Editing a minibinder against a ComF family protein

The target is a ComF family protein: MPYCSKCGGPIEGKCPRCREKLAFDRARGAFLYEGIVREIISLFKYQGQRKLSDLLAPYLLKPLSELGKPDFIVPLPLHPAKRRKRGFSQTEFLARSLSKLSGLPVRAPLIRVKNTKPQVKLPVEERKNNVRGAFALKEKERIKGKKVILIDDVMTTGHTLSEAARLLKRSGASPVYALVVAIGSMR

The starting binder is a 92-residue minibinder: DKENDERLDRVIDLLQGFQNEFFKEINKLAKEKGLSIETYFDLLFVLAEILLNIFGKFLKKNGDNITEESIEEFEKELDKARDKFEKILKGV

Folding the sequences together gives this model.
């Protein structure tokens, strides 16, 4: 099965995701985000996210090996208000579980500064700007010259990961990769 | 429902136990036979396919109302999967 060398998604020609000029240099995922995988990932927001993270993290080892060893891994942050309400962050649990298996350090140089409304609740004309500026770098974090892998549960269009990657790259990280449990189809 | 959530936790515990058992077996086999990294990951993903398929089907059928009977059926599916994966490992 051919797959995109940049984003890791299945392709039958030119990759539609790569036409978007995404800011991360490469992405890889363990599974396609469809069918039973979609059902299992939906559990992250309700319960068992630490146990589910431990169950799924071993399967990140293969796509991690394809990306190579980073200086550290970075969970994509959840907005603090959502984190307080939910009591957890699935990306933090995934990164922690992967760290235990790989020995890689975890760093959290990003915070999410906008509690953006769901895109479906906004007028179409406002959707393009809804996620701009969603992240900030903690001023105490040093990332210049570092190889970084962003961790998330799902990548669909790659837009949110791209926003985080853009900020990290502007701050001197190079390369910036993304590692996800599941990659969505662009079809 | 708190009781349904607790039963889901038990199902996840069963999956974790099964997975950990076979990770130990795959790691042992890799050392004994000097498995290539490609073969090692192939075995991990065969295991993943089996477990996630059983879990996903269970969630679709029972996720909103997990009963003791459904957990017993889930355990029987795991027992069948154990036999299947043991056979695969013997062929390596």
């Amino acid at each position: 099965m051919p797959y995109c060398s940049k984003c890791g998604g299945p392709i039958e020609g030119k990759c539609p995701r790569c036409r978007e000029k995404l800011a991360f240099d490469r992405a890889r995922g363990a599974f396609l985000y469809e069918g039973i995988v979609r059902e299992i990932i939906s559990l992250f927001k309700y319960q068992g996210q630490r146990k589910l993270s431990d169950l799924l993290a071993p399967y990140l080892l293969k796509p991690l090996s394809e990306l190579g060893k980073p200086d550290f891994i970075v969970p994509l942050p959840l907005h603090p208000a959502k984190r307080r309400k939910r009591g957890f962050s699935q990306t933090e649990f995934l990164a922690r579980s992967l760290s235990k298996l790989s020995g890689l350090p975890v760093r959290a140089p990003l915070i999410r500064v906008k509690n953006t409304k769901p895109q479906v609740k906004l007028p179409v004309e406002e959707r393009k700007n809804n996620v701009r500026g969603a992240f900030a770098l903690k001023e105490k974090e040093r990332i210049k010259g570092k190889k970084v892998i962003l961790i998330d549960d799902v990548m669909t269009t790659g837009h949110t990961l791209s926003e985080a990657a853009r900020l990290l790259k502007r701050s001197g990280a190079s390369p910036v990769y993304a590692l996800v449990v599941a990659i969505g189809s662009m079809r | 429902d708190k009781e349904n959530d607790e039963r889901l936790d038990r199902v996840i515990d069963l999956l974790q136990g099964f997975q950990n058992e076979f990770f130990k077996e795959i790691n042992k086999l890799a050392k004994e036979k000097g498995l290539s990294i490609e073969t090692y990951f192939d075995l991990l993903f065969v295991l993943a396919e089996i477990l996630l398929n059983i879990f996903g089907k269970f969630l679709k059928k029972n996720g909103d109302n997990i009963t003791e009977e459904s957990i017993e059926e889930f355990e029987k599916e795991l027992d069948k999967a154990r036999d299947k994966f043991e056979k695969i490992l013997k062929g390596v």

The site is mostly helical. The binder's first helix runs past target Gln47, Lys51, Leu55, Pro58 and Tyr59, mixing polar and nonpolar contacts. Its second helix lays hydrophobic side chains from target Leu61, Lys62 and Ser65, across Phe31, to Ile40 and Leu43. All structures and binding outcomes here are computed, so experiments might show something different.

The first design pairs I12V with L44Y. Binder Ile12 rests against target Lys51, while Leu44 only grazes target Pro58 and Tyr59. As modelled, the variant may well bind about as tightly as the start, which remains the running best. Val12 still meets Lys51 and Tyr44 stays marginal, though binder Leu8 loses target Gln47. Neither new side chain finds a new partner, which probably explains the tie.

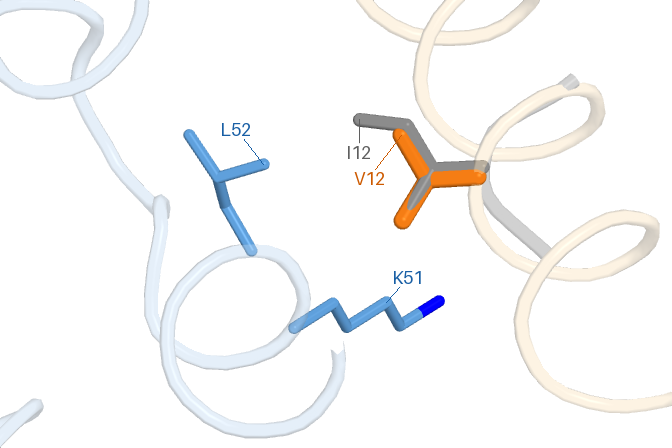
I12V beside target Lys51 and Leu52, with the old side chain gray, the new one orange and target residues blue. Dashes in these pictures mark polar contacts in a single prediction; the description keeps to bonds found in a majority of the models.

Next come I12Y and L47V. Binder Ile12 again starts on target Lys51, and Leu47 just brushes target Tyr59. In the computed complex, this variant binds more favorably and becomes the running best, so both edits carry forward. Tyr12 keeps Lys51 and adds target Leu52, Val47 remains peripheral, and the Leu8 contact again disappears. The ring's longer reach is a plausible cause, although the edits are not tested separately.

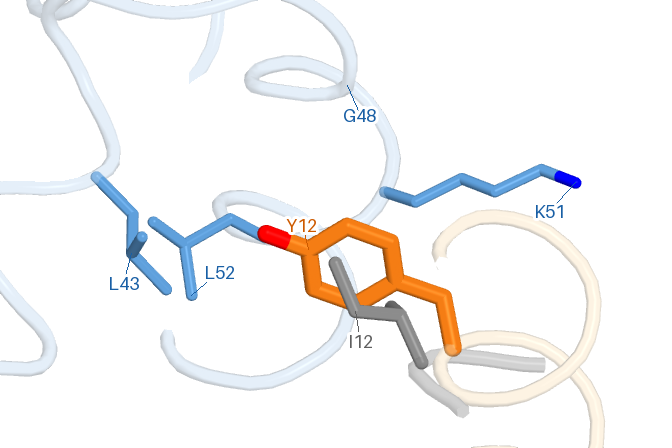
I12Y with target Leu43, Gly48, Lys51 and Leu52.

L15Y and F55I change binder Leu15, which lies on target Leu55, and binder Phe55, which covers target Ile40 and Leu43. Introduced into the running best, they produce a large predicted loss in binding. Tyr15 keeps Leu55, but Ile55 hardly reaches Ile40 and loses Leu43. Binder Tyr12 shifts from target Leu52 to Leu55, binder Gln16 also settles on Leu55, and binder Asp9 loses a salt bridge to target Lys51. Both the uncovered hydrophobic patch and the rearranged first-helix contacts may contribute.

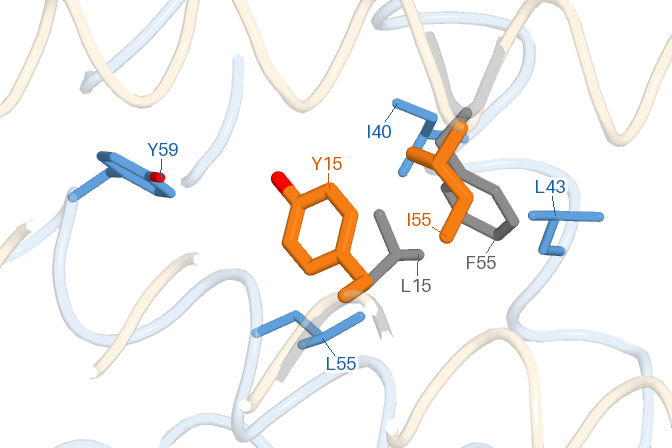
F55I and L15Y with target Ile40, Leu43, Leu55 and Tyr59.

Q16R and Q19W replace two binder glutamines. In the running best, Gln16 skims target Asp54 and Leu55, while Gln19 hydrogen-bonds to the target's Leu55 backbone and Tyr59. The pair is predicted to weaken binding greatly. The binder adopts a different pose, with Arg16 near target Gly35 and Glu39, and Trp19 lying against target Ile36 and Glu39 and hydrogen-bonding to the latter. Losing the Gln19 bonds may remove an anchor for the earlier pose.

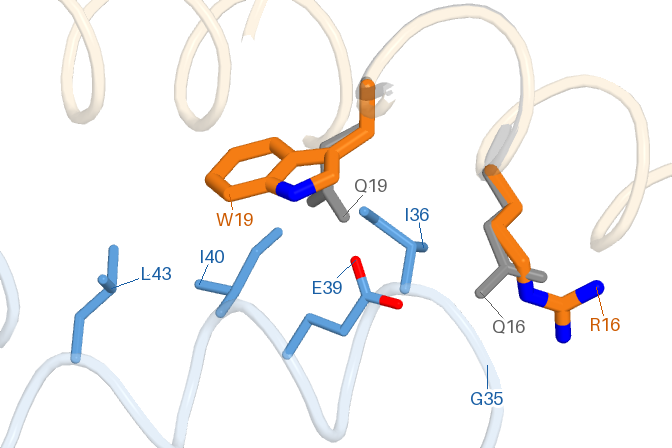
Q19W and Q16R with target Gly35, Ile36, Glu39, Ile40 and Leu43, the old binder laid onto the new pose.

L15H and L52K alter binder Leu15, on target Leu55, and binder Leu52, on target Phe31 and Ile40. Once they are introduced, the modelled interaction weakens sharply. No reliable pose emerges, so new contacts cannot be read. Burying a lysine charge among hydrophobic residues is probably costly, and histidine may add to the penalty.

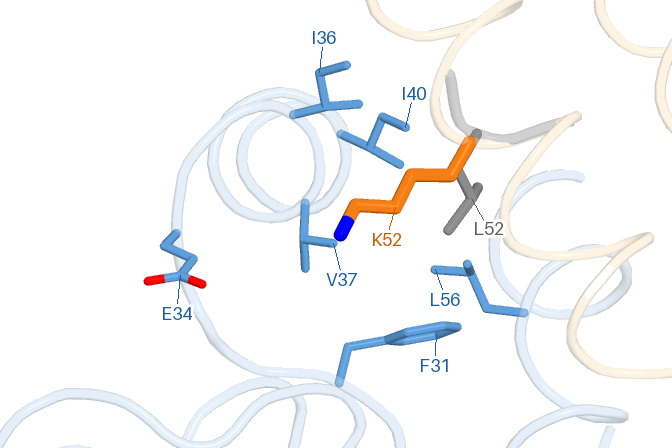
L52K laid onto the earlier pose, with target Phe31, Glu34, Ile36, Val37, Ile40 and Leu56.

Another design combines Q19V and F41E. Binder Gln19 supplies its hydrogen bonds, and Phe41 lies across target Leu61, Lys62 and Ser65. The prediction is that this variant may well bind far less tightly than the running best. Its placement is uncertain. Valine has no side-chain group for hydrogen bonding, and any attraction between glutamate and Lys62 apparently fails to offset what the pair removes.

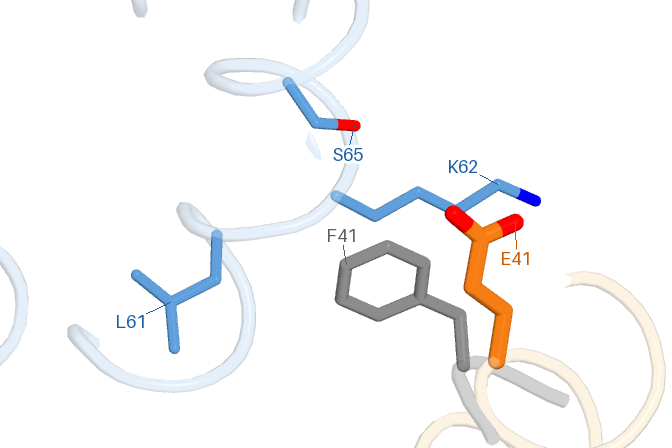
F41E laid onto the earlier pose, with target Leu61, Lys62 and Ser65.

F41I and N53H edit that same phenylalanine along with binder Asn53, which is at the fringe of target Ile36. In the modelled complex, the variant binds much less favorably than the running best. Ile41 retains only target Lys62, while His53 now presses against Ile36. The shorter, branched isoleucine seems unable to span the surface the flat ring covers.

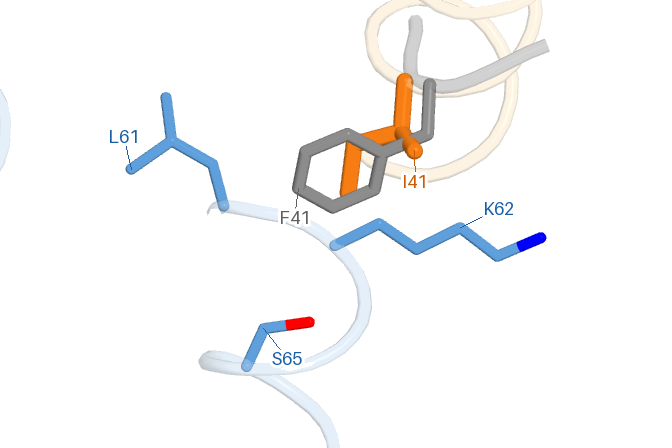
F41I with target Leu61, Lys62 and Ser65.

A48S and F55W follow. Binder Ala48 nestles against target Phe31 and Tyr59, and Phe55 against target Ile40 and Leu43. Placed in the running best, the edits produce a large computed loss in binding, with no dependable pose. A hydroxyl may be unwelcome in a snug nonpolar spot, or the indole may be too bulky, and this design cannot distinguish the two.

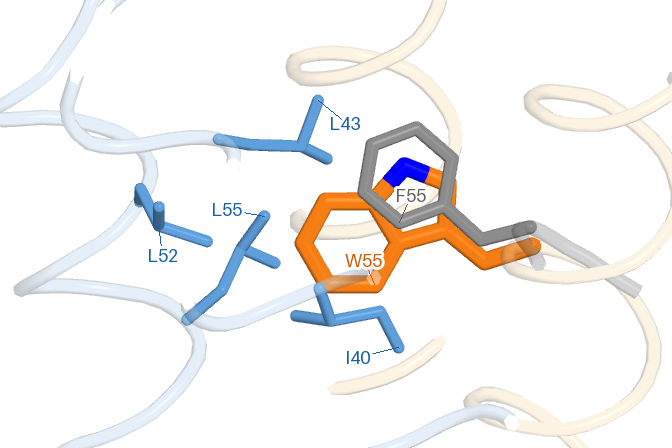
F55W with target Ile40, Leu43, Leu52 and Leu55.

F45K and L52V act on the middle of the second helix. Binder Phe45 contacts target Ala30, Phe31, Tyr59 and Lys62, and binder Leu52 contacts target Phe31 and Ile40. Together the edits are predicted to weaken binding severely. Lys45 finds no stable partner, whereas Val52 keeps the leucine's partners and adds target Ile36, and binder Leu59 gains contact with Ile40. That points to the missing Phe45 ring as the likelier cause.

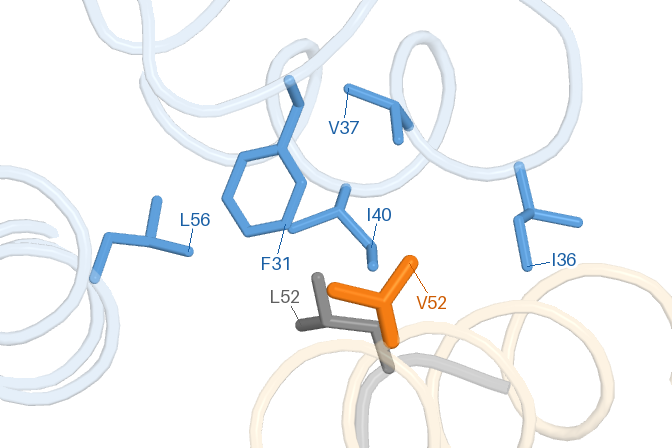
L52V with target Phe31, Ile36, Val37, Ile40 and Leu56.

L15V and Q19N shorten two binder side chains that meet target Leu55, Leu15 through packing and Gln19 through a hydrogen bond to its backbone. With both in place, the predicted interaction weakens greatly. Val15 and Asn19 both touch Leu55, and Asn19 still hydrogen-bonds to target Tyr59, but the backbone bond is gone. Asparagine may be too short to bridge both partners, though valine, which favors helices less than leucine, could also matter.

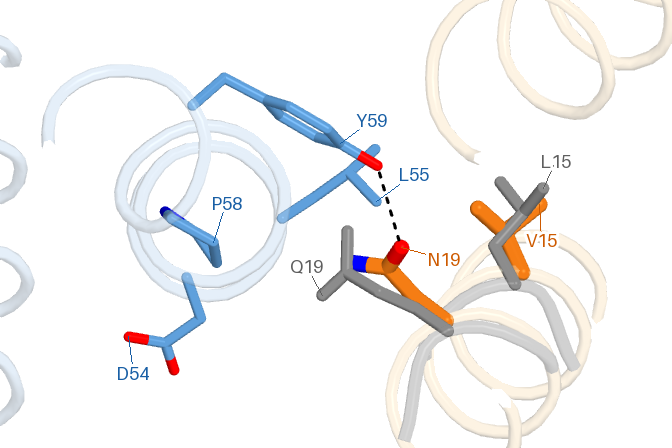
Q19N and L15V with target Asp54, Leu55, Pro58 and Tyr59.

D9W and Y12H change binder Asp9, which forms a salt bridge with target Lys51, and binder Tyr12, which lies over target Lys51 and Leu52. As computed, the variant may well bind far less tightly than the running best. It has no well-defined pose. Removing a countercharge while shrinking the neighboring ring plausibly loosens the hold on Lys51.

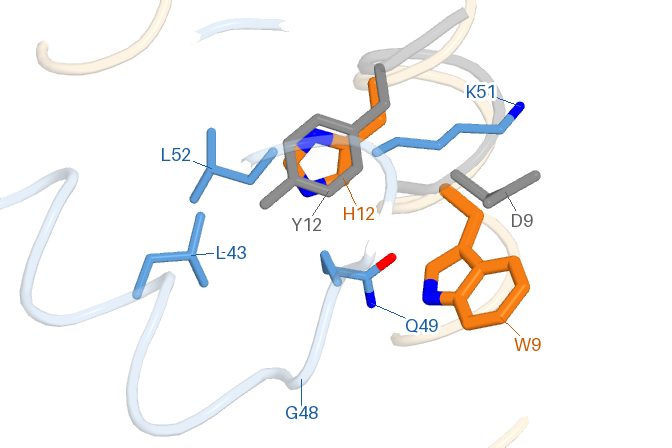
Y12H and D9W with target Leu43, Gly48, Gln49, Lys51 and Leu52.

V47Y and N53R enlarge binder Val47 and Asn53, which lightly touch target Tyr59 and Ile36 respectively. In the predicted complex, this variant binds much less favorably than the running best. Tyr47 stays marginal and Arg53 leans on Ile36. Binder Leu44 gains contact with Tyr59, but binder Phe23 loses it, and Phe41 loses target Ser65. The added bulk may disturb nearby aromatic packing, though these modest shifts do not fully explain so large a drop.

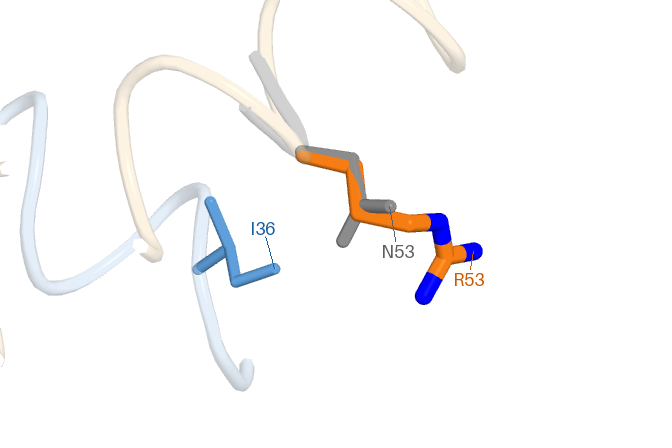
N53R with target Ile36.

Q16A and L51K also involve glancing contacts, binder Gln16 with target Asp54 and Leu55, and binder Leu51 with target Leu55 and Tyr59. Added to the running best, they produce a steep predicted loss in binding, and the binder cannot be placed with confidence. A charge beside this hydrophobic surface may be unfavorable, or Leu51 may support the binder's own fold. The contacts leave the question open.

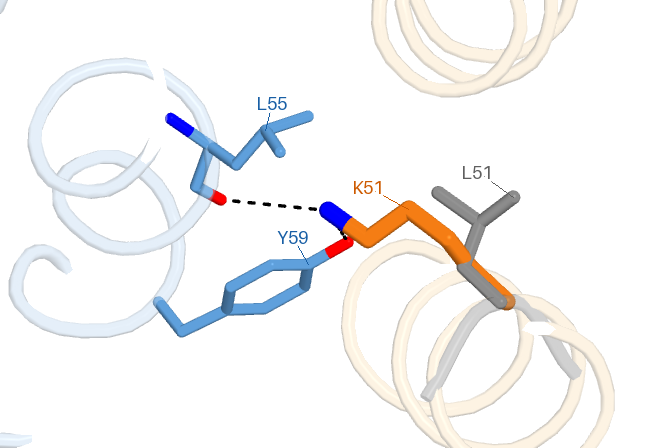
L51K with target Leu55 and Tyr59.

F41W and L52E return to binder Phe41, on target Leu61, Lys62 and Ser65, and binder Leu52, on target Phe31 and Ile40. The calculation predicts much weaker binding and gives no trustworthy pose. Designs with either charge at binder position 52 now share this result, suggesting that the spot needs a nonpolar side chain. The effect of tryptophan alone is unknown.

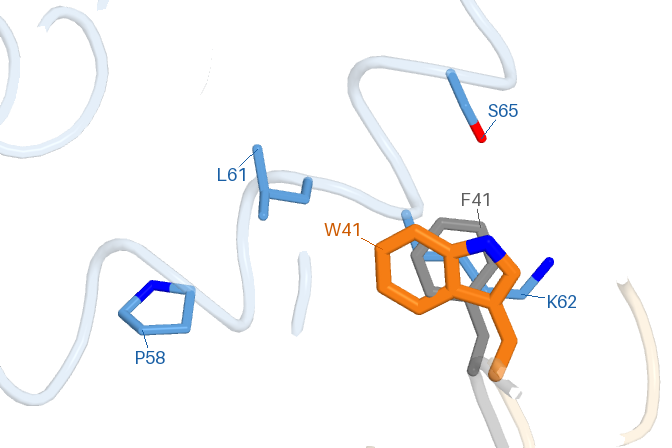
F41W with target Pro58, Leu61, Lys62 and Ser65.

Q16L comes with I37Q. Binder Gln16 skims target Asp54 and Leu55, and Ile37 has no consistent target contact. Once the edits are introduced, the predicted interaction strengthens, and both are kept in a new running best. Leu16 fits against target Lys51, Asp54 and Leu55, binder Gln19 gains packing against Leu55, and Gln37 only grazes target Ser65. Better nonpolar coverage by Leu16 is the likely reason, though a contribution from Gln37 cannot be excluded.

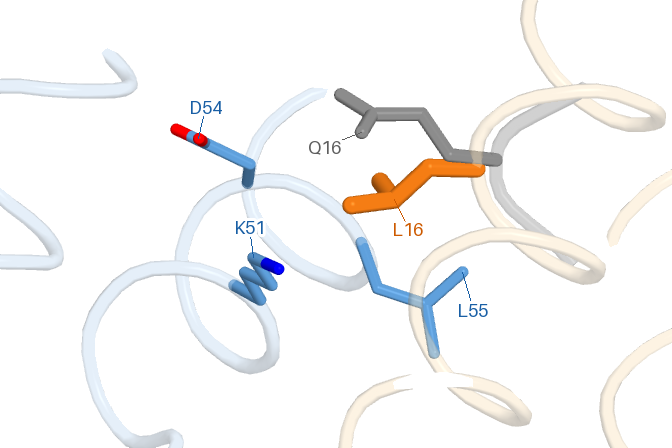
Q16L with target Lys51, Asp54 and Leu55.

L16Y and F41I replace binder Leu16, on target Lys51, Asp54 and Leu55, and binder Phe41, on target Leu61, Lys62 and Ser65. As modelled, this variant may well bind far less tightly than the running best. No convincing pose is found. F41I appears in an earlier large loss too, so the drop cannot be assigned to tyrosine.

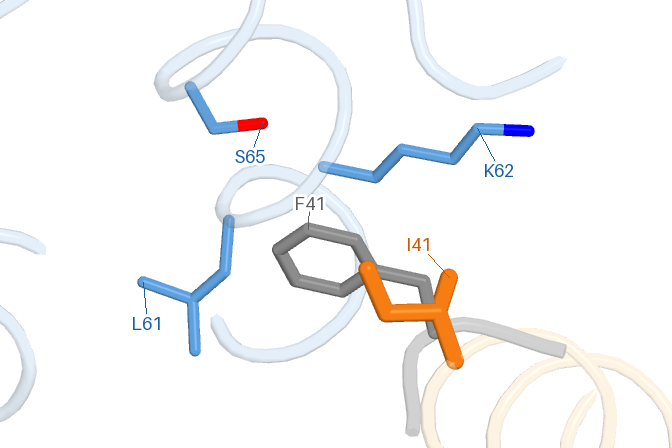
F41I with target Leu61, Lys62 and Ser65.

L15W and Q19S change binder Leu15, on target Leu55, and binder Gln19, which now both packs against and hydrogen-bonds to target Leu55 and Tyr59. In the computed complex, the variant binds much less favorably than the running best. The pose changes, putting Trp15 on target Phe31, Ile36 and Val37, and Ser19 on Ile36. Serine probably cannot reach glutamine's partners, and the large indole may fit more easily elsewhere.

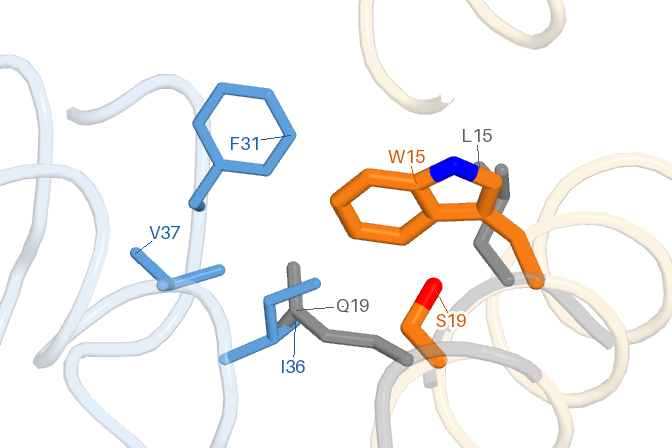
Q19S and L15W with target Phe31, Ile36 and Val37, the old binder laid onto the new pose.

The best design overall carries I12Y, Q16L, I37Q and L47V. It is predicted to bind better than the start, and its interface is modelled with confidence.

Its sequence is: DKENDERLDRVYDLLLGFQNEFFKEINKLAKEKGLSQETYFDLLFVVAEILLNIFGKFLKKNGDNITEESIEEFEKELDKARDKFEKILKGV

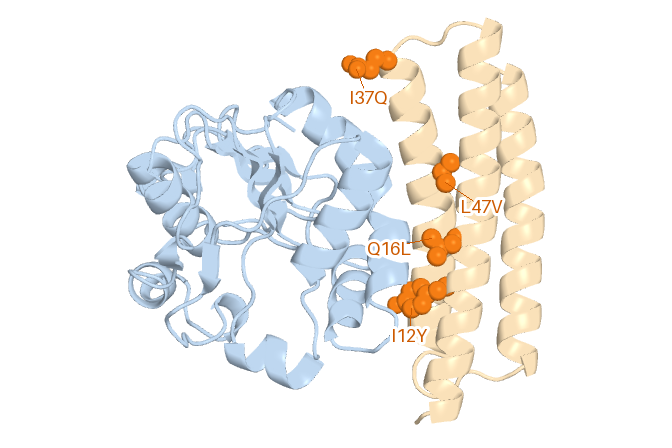
The final complex, with the target pale blue, the binder pale orange and side chains that differ from the start as orange spheres.

On the binder's first helix, the predictions favor surrounding target Lys51 with complementary chemistry. Acidic Asp9 and Asp13 form salt bridges to it, while aromatic Tyr12 and aliphatic Leu16 pack against it, with Tyr12 extending to target Gly48 and Leu52. Binder Leu15 and Leu16 cover target Leu55, and Phe23 covers target Pro58 and Tyr59. Position 19 appears to need glutamine's length and amide to hydrogen-bond to both the Leu55 backbone and Tyr59.

On the second helix, they favor a continuous hydrophobic face. This means phenylalanines at 41 and 45 around target Lys62, a small alanine at 48 against target Phe31 and Tyr59, and binder Leu52, Phe55 and Leu59 over the patch formed by target Phe31, Ile40 and Leu43.

The predictions disfavor designs that put charges on this face, replace its phenylalanines, exchange binder Leu15 or Gln19, or enlarge binder Asn53. Extra contact with target Ile36 never rescues such a design. Because every design changes two residues at once, these preferences for individual positions remain inferences.